# Fitting a nanobody to a Roseicella copper chaperone

The target is a copper chaperone from Roseicella, or possibly one domain of it: MVRFKVGNMRCGGCARAVTAALRSVDPKAEVHVDLARREISVESWTSDDRLSHALRNAGFEGQRLAA

The starting nanobody: QVQLQESGGGLVQAGGSLRLSCAASGGPLSNYMTAWFRQAPGKAREFAAGIGALRGSTDYEDSVKGRFTISRDNAKNTMYLQMNSLKPEDTAVYYCAAKGYVPDYDGDRYYPVVYWGKGTQVTVSS

Structure prediction before any mutation:
């Protein structure tokens, strides 16, 4: 899985929007949200770059973290 | 590093069943996202069924839902695809795949890697 830091993800509504953004490029993506750390973990067969791009297009930070 | 070997393909009549196996060596499959992909003649390779690494959740492409069942036996380090109610459009080469992350040359970062089997042919006749 790939981890992203999403610094502007501050609430449950943001977490849902982040998840929706990722699923717009991969409807089958499994997304785990750690709201306290403002991090997400994503399992997807879609490339990490496409996932990062989807976050940014939705208005979120998408800094990829080391696995 | 992980090696994958498919078996169980063959010729089967429409409505029949086959069970594919994907034996792994070089690492436990439970540490990887694992899946079966298939490639029909003249088409791109497409996802058919998968098992997530984190929760072991299963997922299916819509055209195989209810007919195919993916499973994994961690003790045998083997993934299976039970294919029932086969149709001629299921004819394809089936590949098992494992996605994980490996350290780069410097060891400071991890990069995605996908390991593939050689594929096994499934042919469904009318």
């Amino acid at each position: 899985m790939v981890r992203f830091k999403v610094g502007n993800m501050r609430c449950g509504g943001c977490a849902r929007a982040v998840t929706a953004a990722l699923r717009s490029v991969d409807p089958k993506a499994e997304v785990h949200v750690d709201l306290a750390r403002r991090e997400i973990s994503v399992e997807s067969w879609t490339s990490d770059d496409r996932l990062s791009h989807a976050l940014r297009n939705a208005g979120f930070e998408g800094q990829r973290l080391a696995a | 590093q992980v090696q994958l070997q498919e078996s169980g393909g063959g010729l089967v009549q429409a409505g029949g069943s086959l069970r594919l196996s994907c034996a792994a060596s070089g690492g436990p499959l439970s540490n990887y996202m694992t899946a079966w992909f298939r490639q029909a003649p003249g088409k791109a390779r497409e996802f058919a069924a998968g098992i997530g690494a984190l929760r072991g959740s299963t997922d299916y492409e819509d055209s195989v839902k209810g007919r195919f069942t993916i499973s994994r036996d961690n003790a045998k380090n083997t993934m299976y695809l039970q294919m029932n109610s086969l149709k001629p459009e299921d004819t394809a080469v089936y590949y098992c795949a494992a996605k994980g992350y490996v350290p780069d040359y410097d060891g400071d970062r991890y990069y995605p890697v996908v390991y593939w089997g050689k594929g096994t042919q499934v042919t469904v006749s009318s």

The target site spans strands carrying Glu30, His32 and Glu43, loops carrying Met1, Lys28, Trp45 and Arg64 to Ala67, and Asp48 in a helix. Its Trp45 rests against the nanobody's Met33, Ala35, Phe37, Phe47, Ala97 and Lys99. Numbering is sequential along each chain, without an antibody scheme.

All structures and effects on binding here are computed, not measured. Each variant mutates the incumbent, the best nanobody so far, and is compared with it.

## 1. L54Q/A98T

With L54Q/A98T, the ranking is essentially unchanged. In CDR2, Leu54 lies against target Met1 and makes a backbone hydrogen bond to target Glu43, whereas glutamine only grazes Glu43. In CDR3, either residue at 98 just brushes target Trp45. The contacts do not explain why the loss at 54 is tolerated.

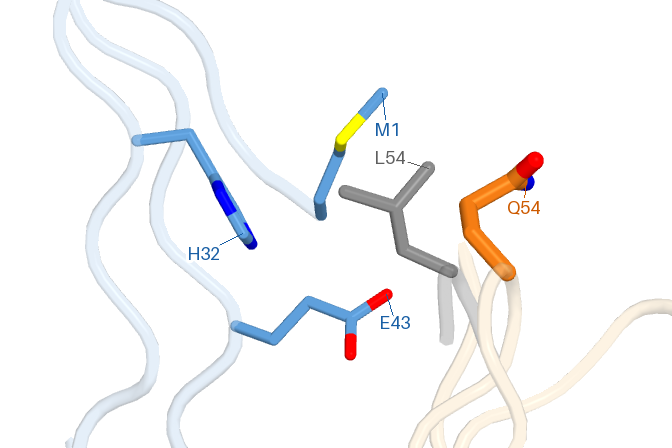
L54Q near target Met1, His32 and Glu43, with the old side chain gray, the new one orange and target residues blue. Here and below, any dashes link polar atoms that lie close in one sampled model; the text counts only contacts that most of the models share.

## 2. S57M

S57M leaves the modelled interface about level. The longer CDR2 side chain reaches target Glu30, which serine hardly meets, but a nonpolar methionine probably has little to offer a carboxylate.

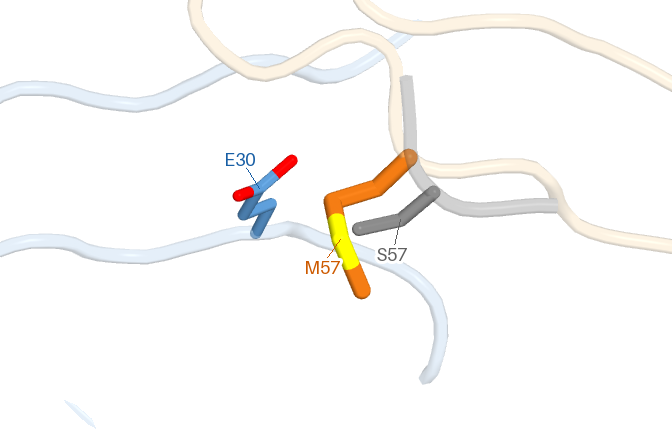
S57M beside target Glu30.

## 3. R55S/P112Y

R55S/P112Y ranks lower. Arg55 in CDR2 skims target Glu30 and His32, and Pro112 in CDR3 skims target Asp48 and Arg64. The variant cannot be placed reliably on the target, so there are no new contacts to explain the decline.

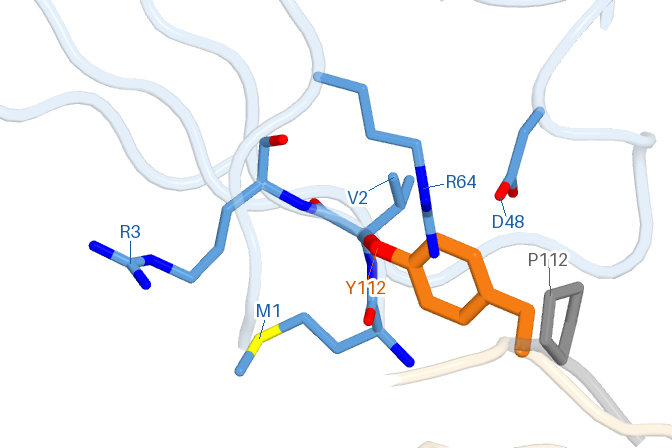
P112Y with target Met1, Val2, Arg3, Asp48 and Arg64.

## 4. S57T/P112E

S57T/P112E is computed to be roughly neutral. Threonine stays as marginal to target Glu30 as serine. Glu112 meets target Ser47 and Asp48 and hydrogen-bonds to the Asp48 backbone, but this brings negative charges together, perhaps cancelling the gain. The starting design remains the incumbent.

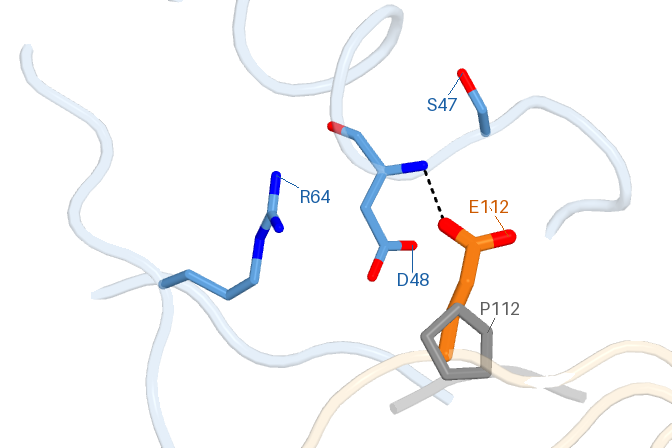
P112E near target Ser47, Asp48 and Arg64.

## 5. D59Q/Y110D

The modelled interface improves with D59Q/Y110D. In CDR2, glutamine trades the aspartate's salt bridge with target Lys28 for a hydrogen bond to that residue's backbone. In CDR3, Asp110 keeps the tyrosine's backbone bond to target Arg64 and contact with Ala67, and adds a hydrogen bond to the Ala67 backbone.

An acid plausibly suits the neighborhood of an arginine, though either mutation could be responsible. Both are carried forward.

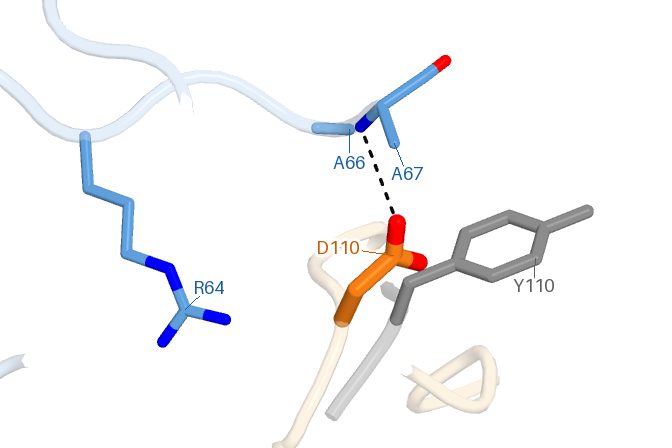
Y110D beside target Arg64, Ala66 and Ala67.

## 6. L54Y

L54Y ranks alongside the incumbent. Tyrosine keeps the leucine's contacts with target Met1 and Glu43 and also reaches His32, while the nanobody's Tyr60 regains a backbone bond to target Lys28. Extra aromatic surface at 54 apparently buys little.

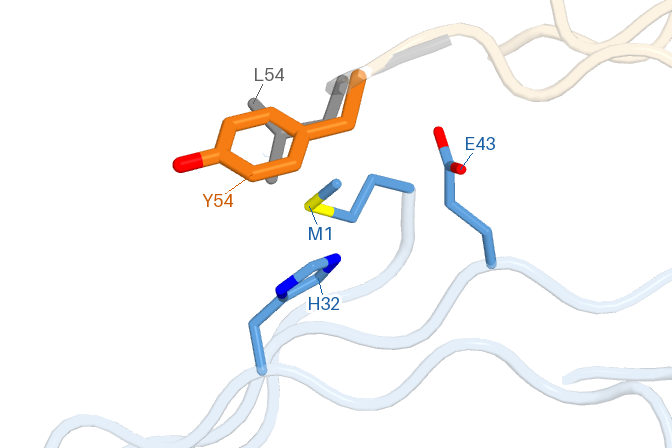
L54Y among target Met1, His32 and Glu43.

## 7. S57T

S57T alone makes no appreciable predicted difference. In this incumbent Ser57 hydrogen-bonds to target Glu30, and the threonine hydroxyl does the same job. Serine stays.

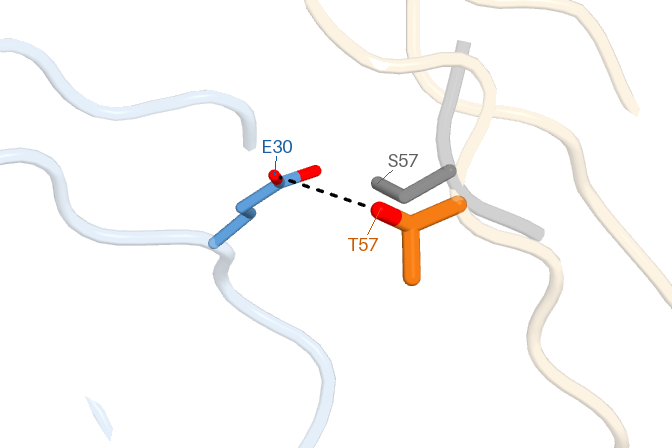
S57T next to target Glu30.

## 8. R55Q/Y101F

R55Q/Y101F is predicted to destabilize the complex. Glutamine loses the hydrogen bond that Arg55 now makes to target His32. In CDR3, Phe101 still covers target Met1 and Val2 and picks up Arg64, but lacks the hydroxyl that bonded to Asp48. Either polar loss could matter, and the return of the nanobody's Tyr60 bond to target Lys28 does not compensate.

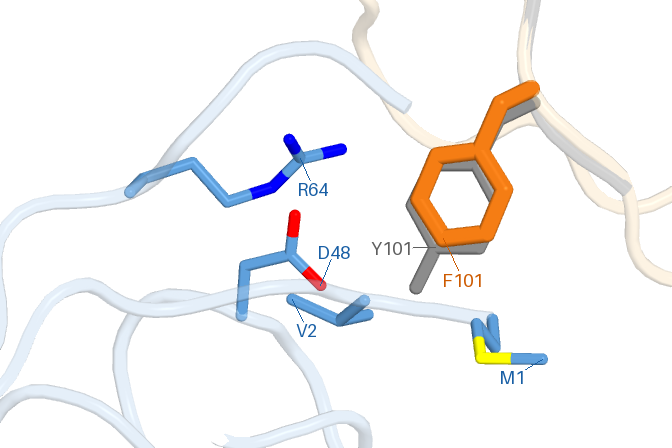
Y101F with target Met1, Val2, Asp48 and Arg64.

## 9. A35N/D108R/D110V

With A35N/D108R/D110V, the modelled interface deteriorates sharply. No dependable binding geometry emerges, so the causes are conjecture. Asparagine in CDR1 may crowd target Trp45, where alanine fits. In CDR3, Asp108 only brushes target Ala66, but replacing both it and Asp110 makes the loop more positive near target Arg64.

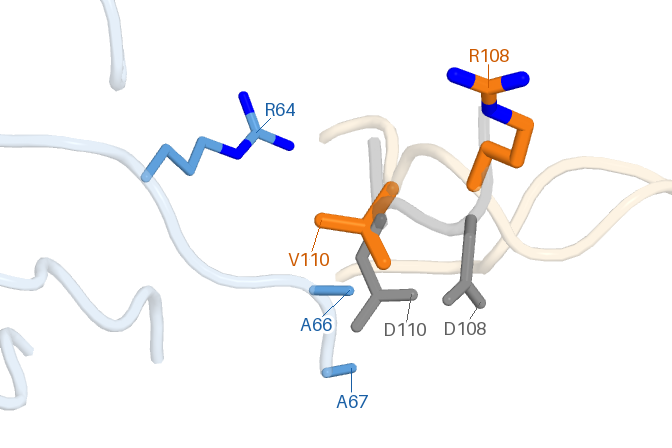
D110V and D108R near target Arg64, Ala66 and Ala67.

## 10. M33L/G52T/R55Y

M33L/G52T/R55Y ranks much higher. Leu33 in CDR1 covers target Glu43, Ser44 and Trp45, as methionine did. In CDR2, Thr52 packs against target Glu30 and hydrogen-bonds to it, where glycine hardly reached. Tyr55 retains a hydrogen bond to target His32, lies against both His32 and Glu30, and bonds to Glu30 through the backbone. Elsewhere, the nanobody's Asp110 gains a salt bridge with target Arg64.

Side chains combining a hydroxyl with packing surface seem well matched to this polar strand, although the credit cannot be divided. All three mutations enter the incumbent.

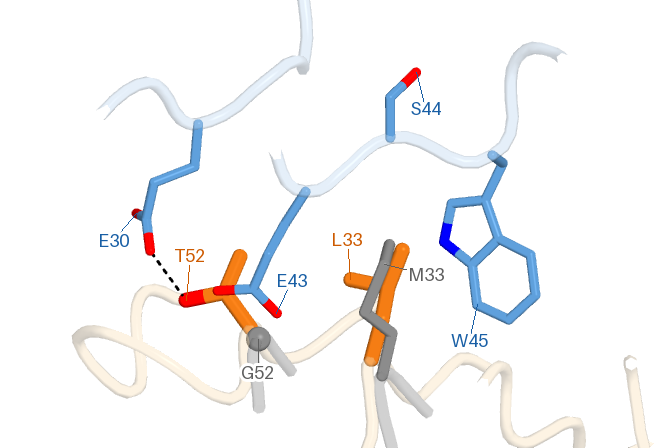
M33L and G52T with target Glu30, Glu43, Ser44 and Trp45.

## 11. P112E

On its own, P112E is computed to be unfavorable. Glutamate again reaches target Ser47 and bonds to the Asp48 backbone, bringing acid close to acid, while the nanobody's Tyr55 loses its bonds to target Glu30 and His32. A mutation tolerated in variant 4 may cost more now because it disturbs a better-seated CDR2.

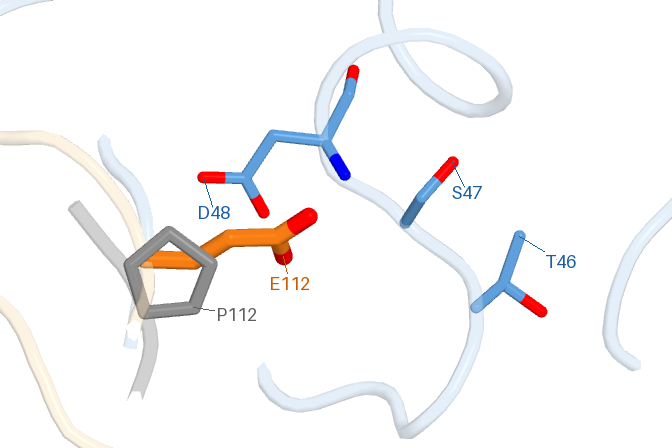
P112E beside target Thr46, Ser47 and Asp48.

## 12. L54R

L54R is predicted to stabilize the complex. Arginine gives up the leucine's contact with target Met1 but keeps contact with His32 and the backbone bond to Glu43. No new salt bridge appears, so the contacts do not account for the gain; a positive charge may simply suit the surface around target Glu30 and Glu43. Arg54 joins the incumbent.

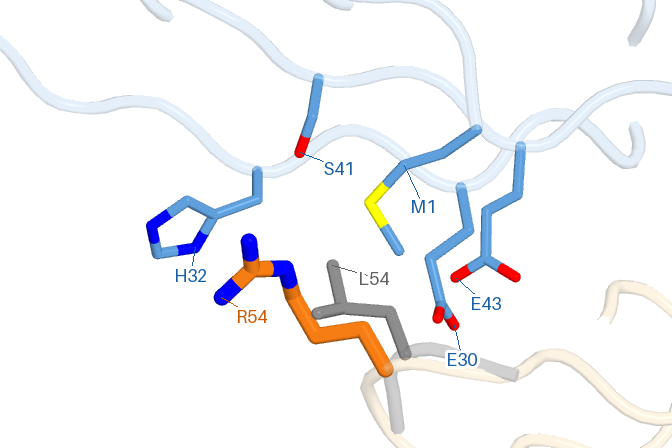
L54R among target Met1, Glu30, His32, Ser41 and Glu43.

## 13. Y55L/S57F

The Y55L/S57F variant ranks lower. Leu55 holds no lasting contact where tyrosine engaged target Glu30 and His32, and Phe57 rests on Glu30 without the serine's hydrogen bond. Nonpolar groups appear to be poor substitutes for hydroxyls here.

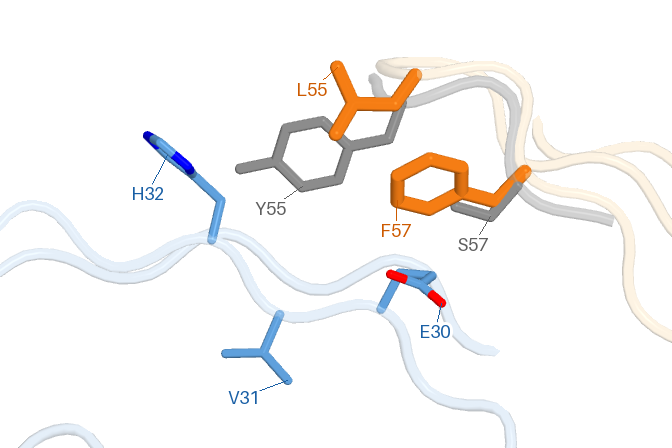
Y55L and S57F facing target Glu30, Val31 and His32.

## 14. L33M/Y55R

L33M/Y55R, restoring two starting residues, is computed to be strongly unfavorable. Methionine meets the same target residues as leucine, while Arg55 touches target Glu30 but loses the tyrosine's bonds to Glu30 and His32. That points toward position 55, though a subtler packing cost at 33 remains possible.

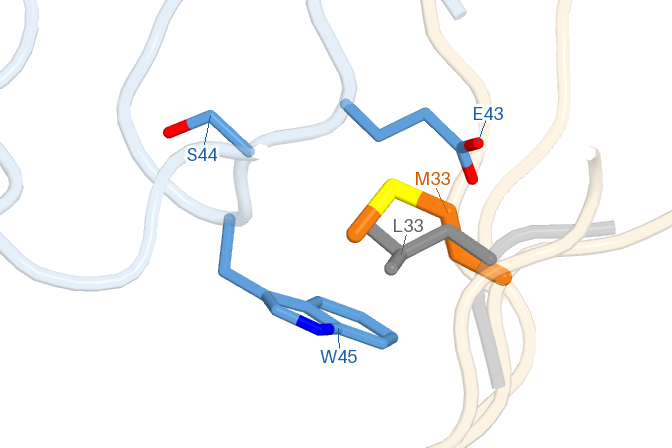
L33M against target Glu43, Ser44 and Trp45.

## 15. Y55D

The modelled interface deteriorates under Y55D, which isolates the tyrosine's position. Aspartate, short and probably repelled by target Glu30, makes no persistent contact. The nanobody's Thr52 and Ser57 also lose their bonds to Glu30, although Gln59 gains one and Thr52 meets target Glu43. Tyr55 therefore seems to help position its neighbors.

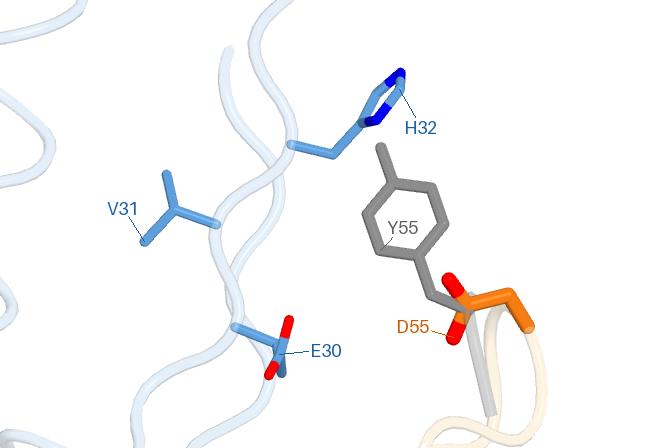
Y55D facing target Glu30, Val31 and His32.

## 16. T52S/R54A/Q59D

T52S/R54A/Q59D ranks far below the incumbent. Ser52 keeps the hydrogen bond to target Glu30 but loses the threonine's packing. Ala54 keeps the backbone bond to target Glu43 but no longer reaches His32. Asp59 swaps the bond to the target Lys28 backbone for the original salt bridge.

The nanobody's Tyr55 also loses its Glu30 packing and His32 bond, suggesting that CDR2 loosens as a unit.

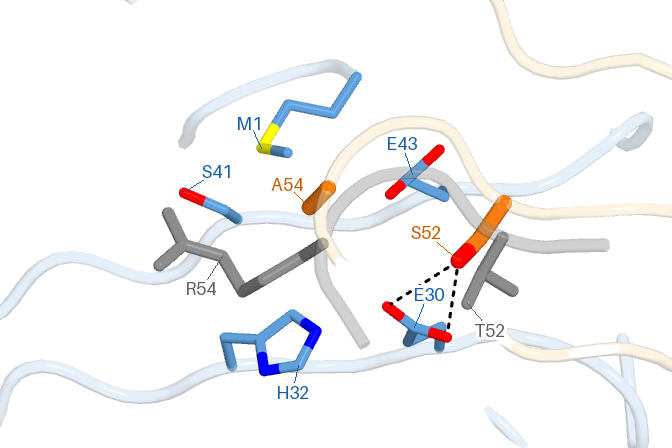
R54A and T52S with target Met1, Glu30, His32, Ser41 and Glu43.

## 17. R54N/S57K

R54N/S57K is predicted to destabilize the complex. Asn54 retains the backbone bond to target Glu43 but leaves His32. Lys57 replaces the serine's hydrogen bond with a salt bridge to target Glu30, and the nanobody's Tyr101 picks up target Arg64.

However, the nanobody's Thr52 loses its bond to Glu30, and Tyr55 its Glu30 packing and His32 bond. The new ion pair may come at the expense of this network.

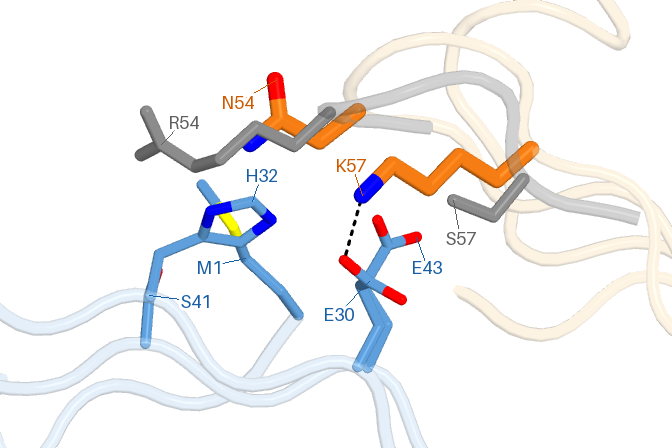
R54N and S57K with target Met1, Glu30, His32, Ser41 and Glu43.

## The resulting nanobody

The best design is variant 12, carrying M33L/G52T/L54R/R55Y/D59Q/Y110D. It ranks far above the start, and its interface is predicted with confidence.

Its sequence: QVQLQESGGGLVQAGGSLRLSCAASGGPLSNYLTAWFRQAPGKAREFAAGITARYGSTQYEDSVKGRFTISRDNAKNTMYLQMNSLKPEDTAVYYCAAKGYVPDYDGDRDYPVVYWGKGTQVTVSS

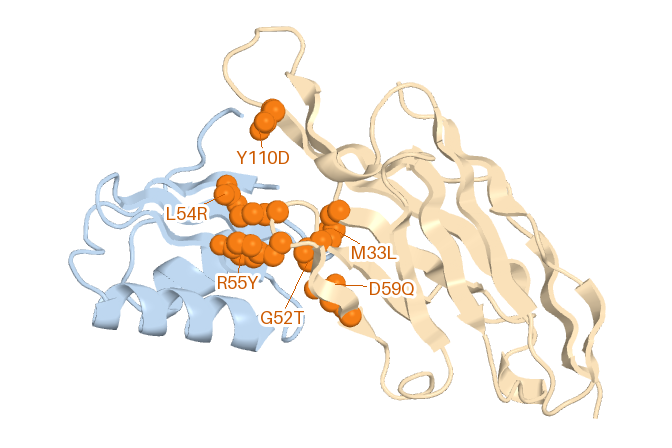
The final complex, with the target pale blue, the nanobody pale orange and side chains that differ from the start as orange spheres.

## What this target wants from a binder

The predictions favor a largely nonpolar seat for target Trp45, formed by the nanobody's Leu33, Ala35, Phe37, Phe47, Ala97, Lys99 and Val114, though most of these are never varied.

Along target Glu30, His32 and Glu43, they favor a CDR2 that both packs and hydrogen-bonds: threonine at 52, arginine at 54, tyrosine at 55 and a small hydroxyl side chain at 57. Arg54 and Tyr55 have the clearest support, from single mutations. On the flanks, the favored design pairs Gln59 with target Lys28, Tyr101 with target Asp48, and Asp110 with target Arg64 and Ala67.

The models argue against an acid at 55 or 112, each near a target carboxylate, and, less directly, against shortening 54 or removing the hydroxyl at 101. A new salt bridge is no assurance of better predicted binding, particularly when the contacts around Tyr55 are lost with it.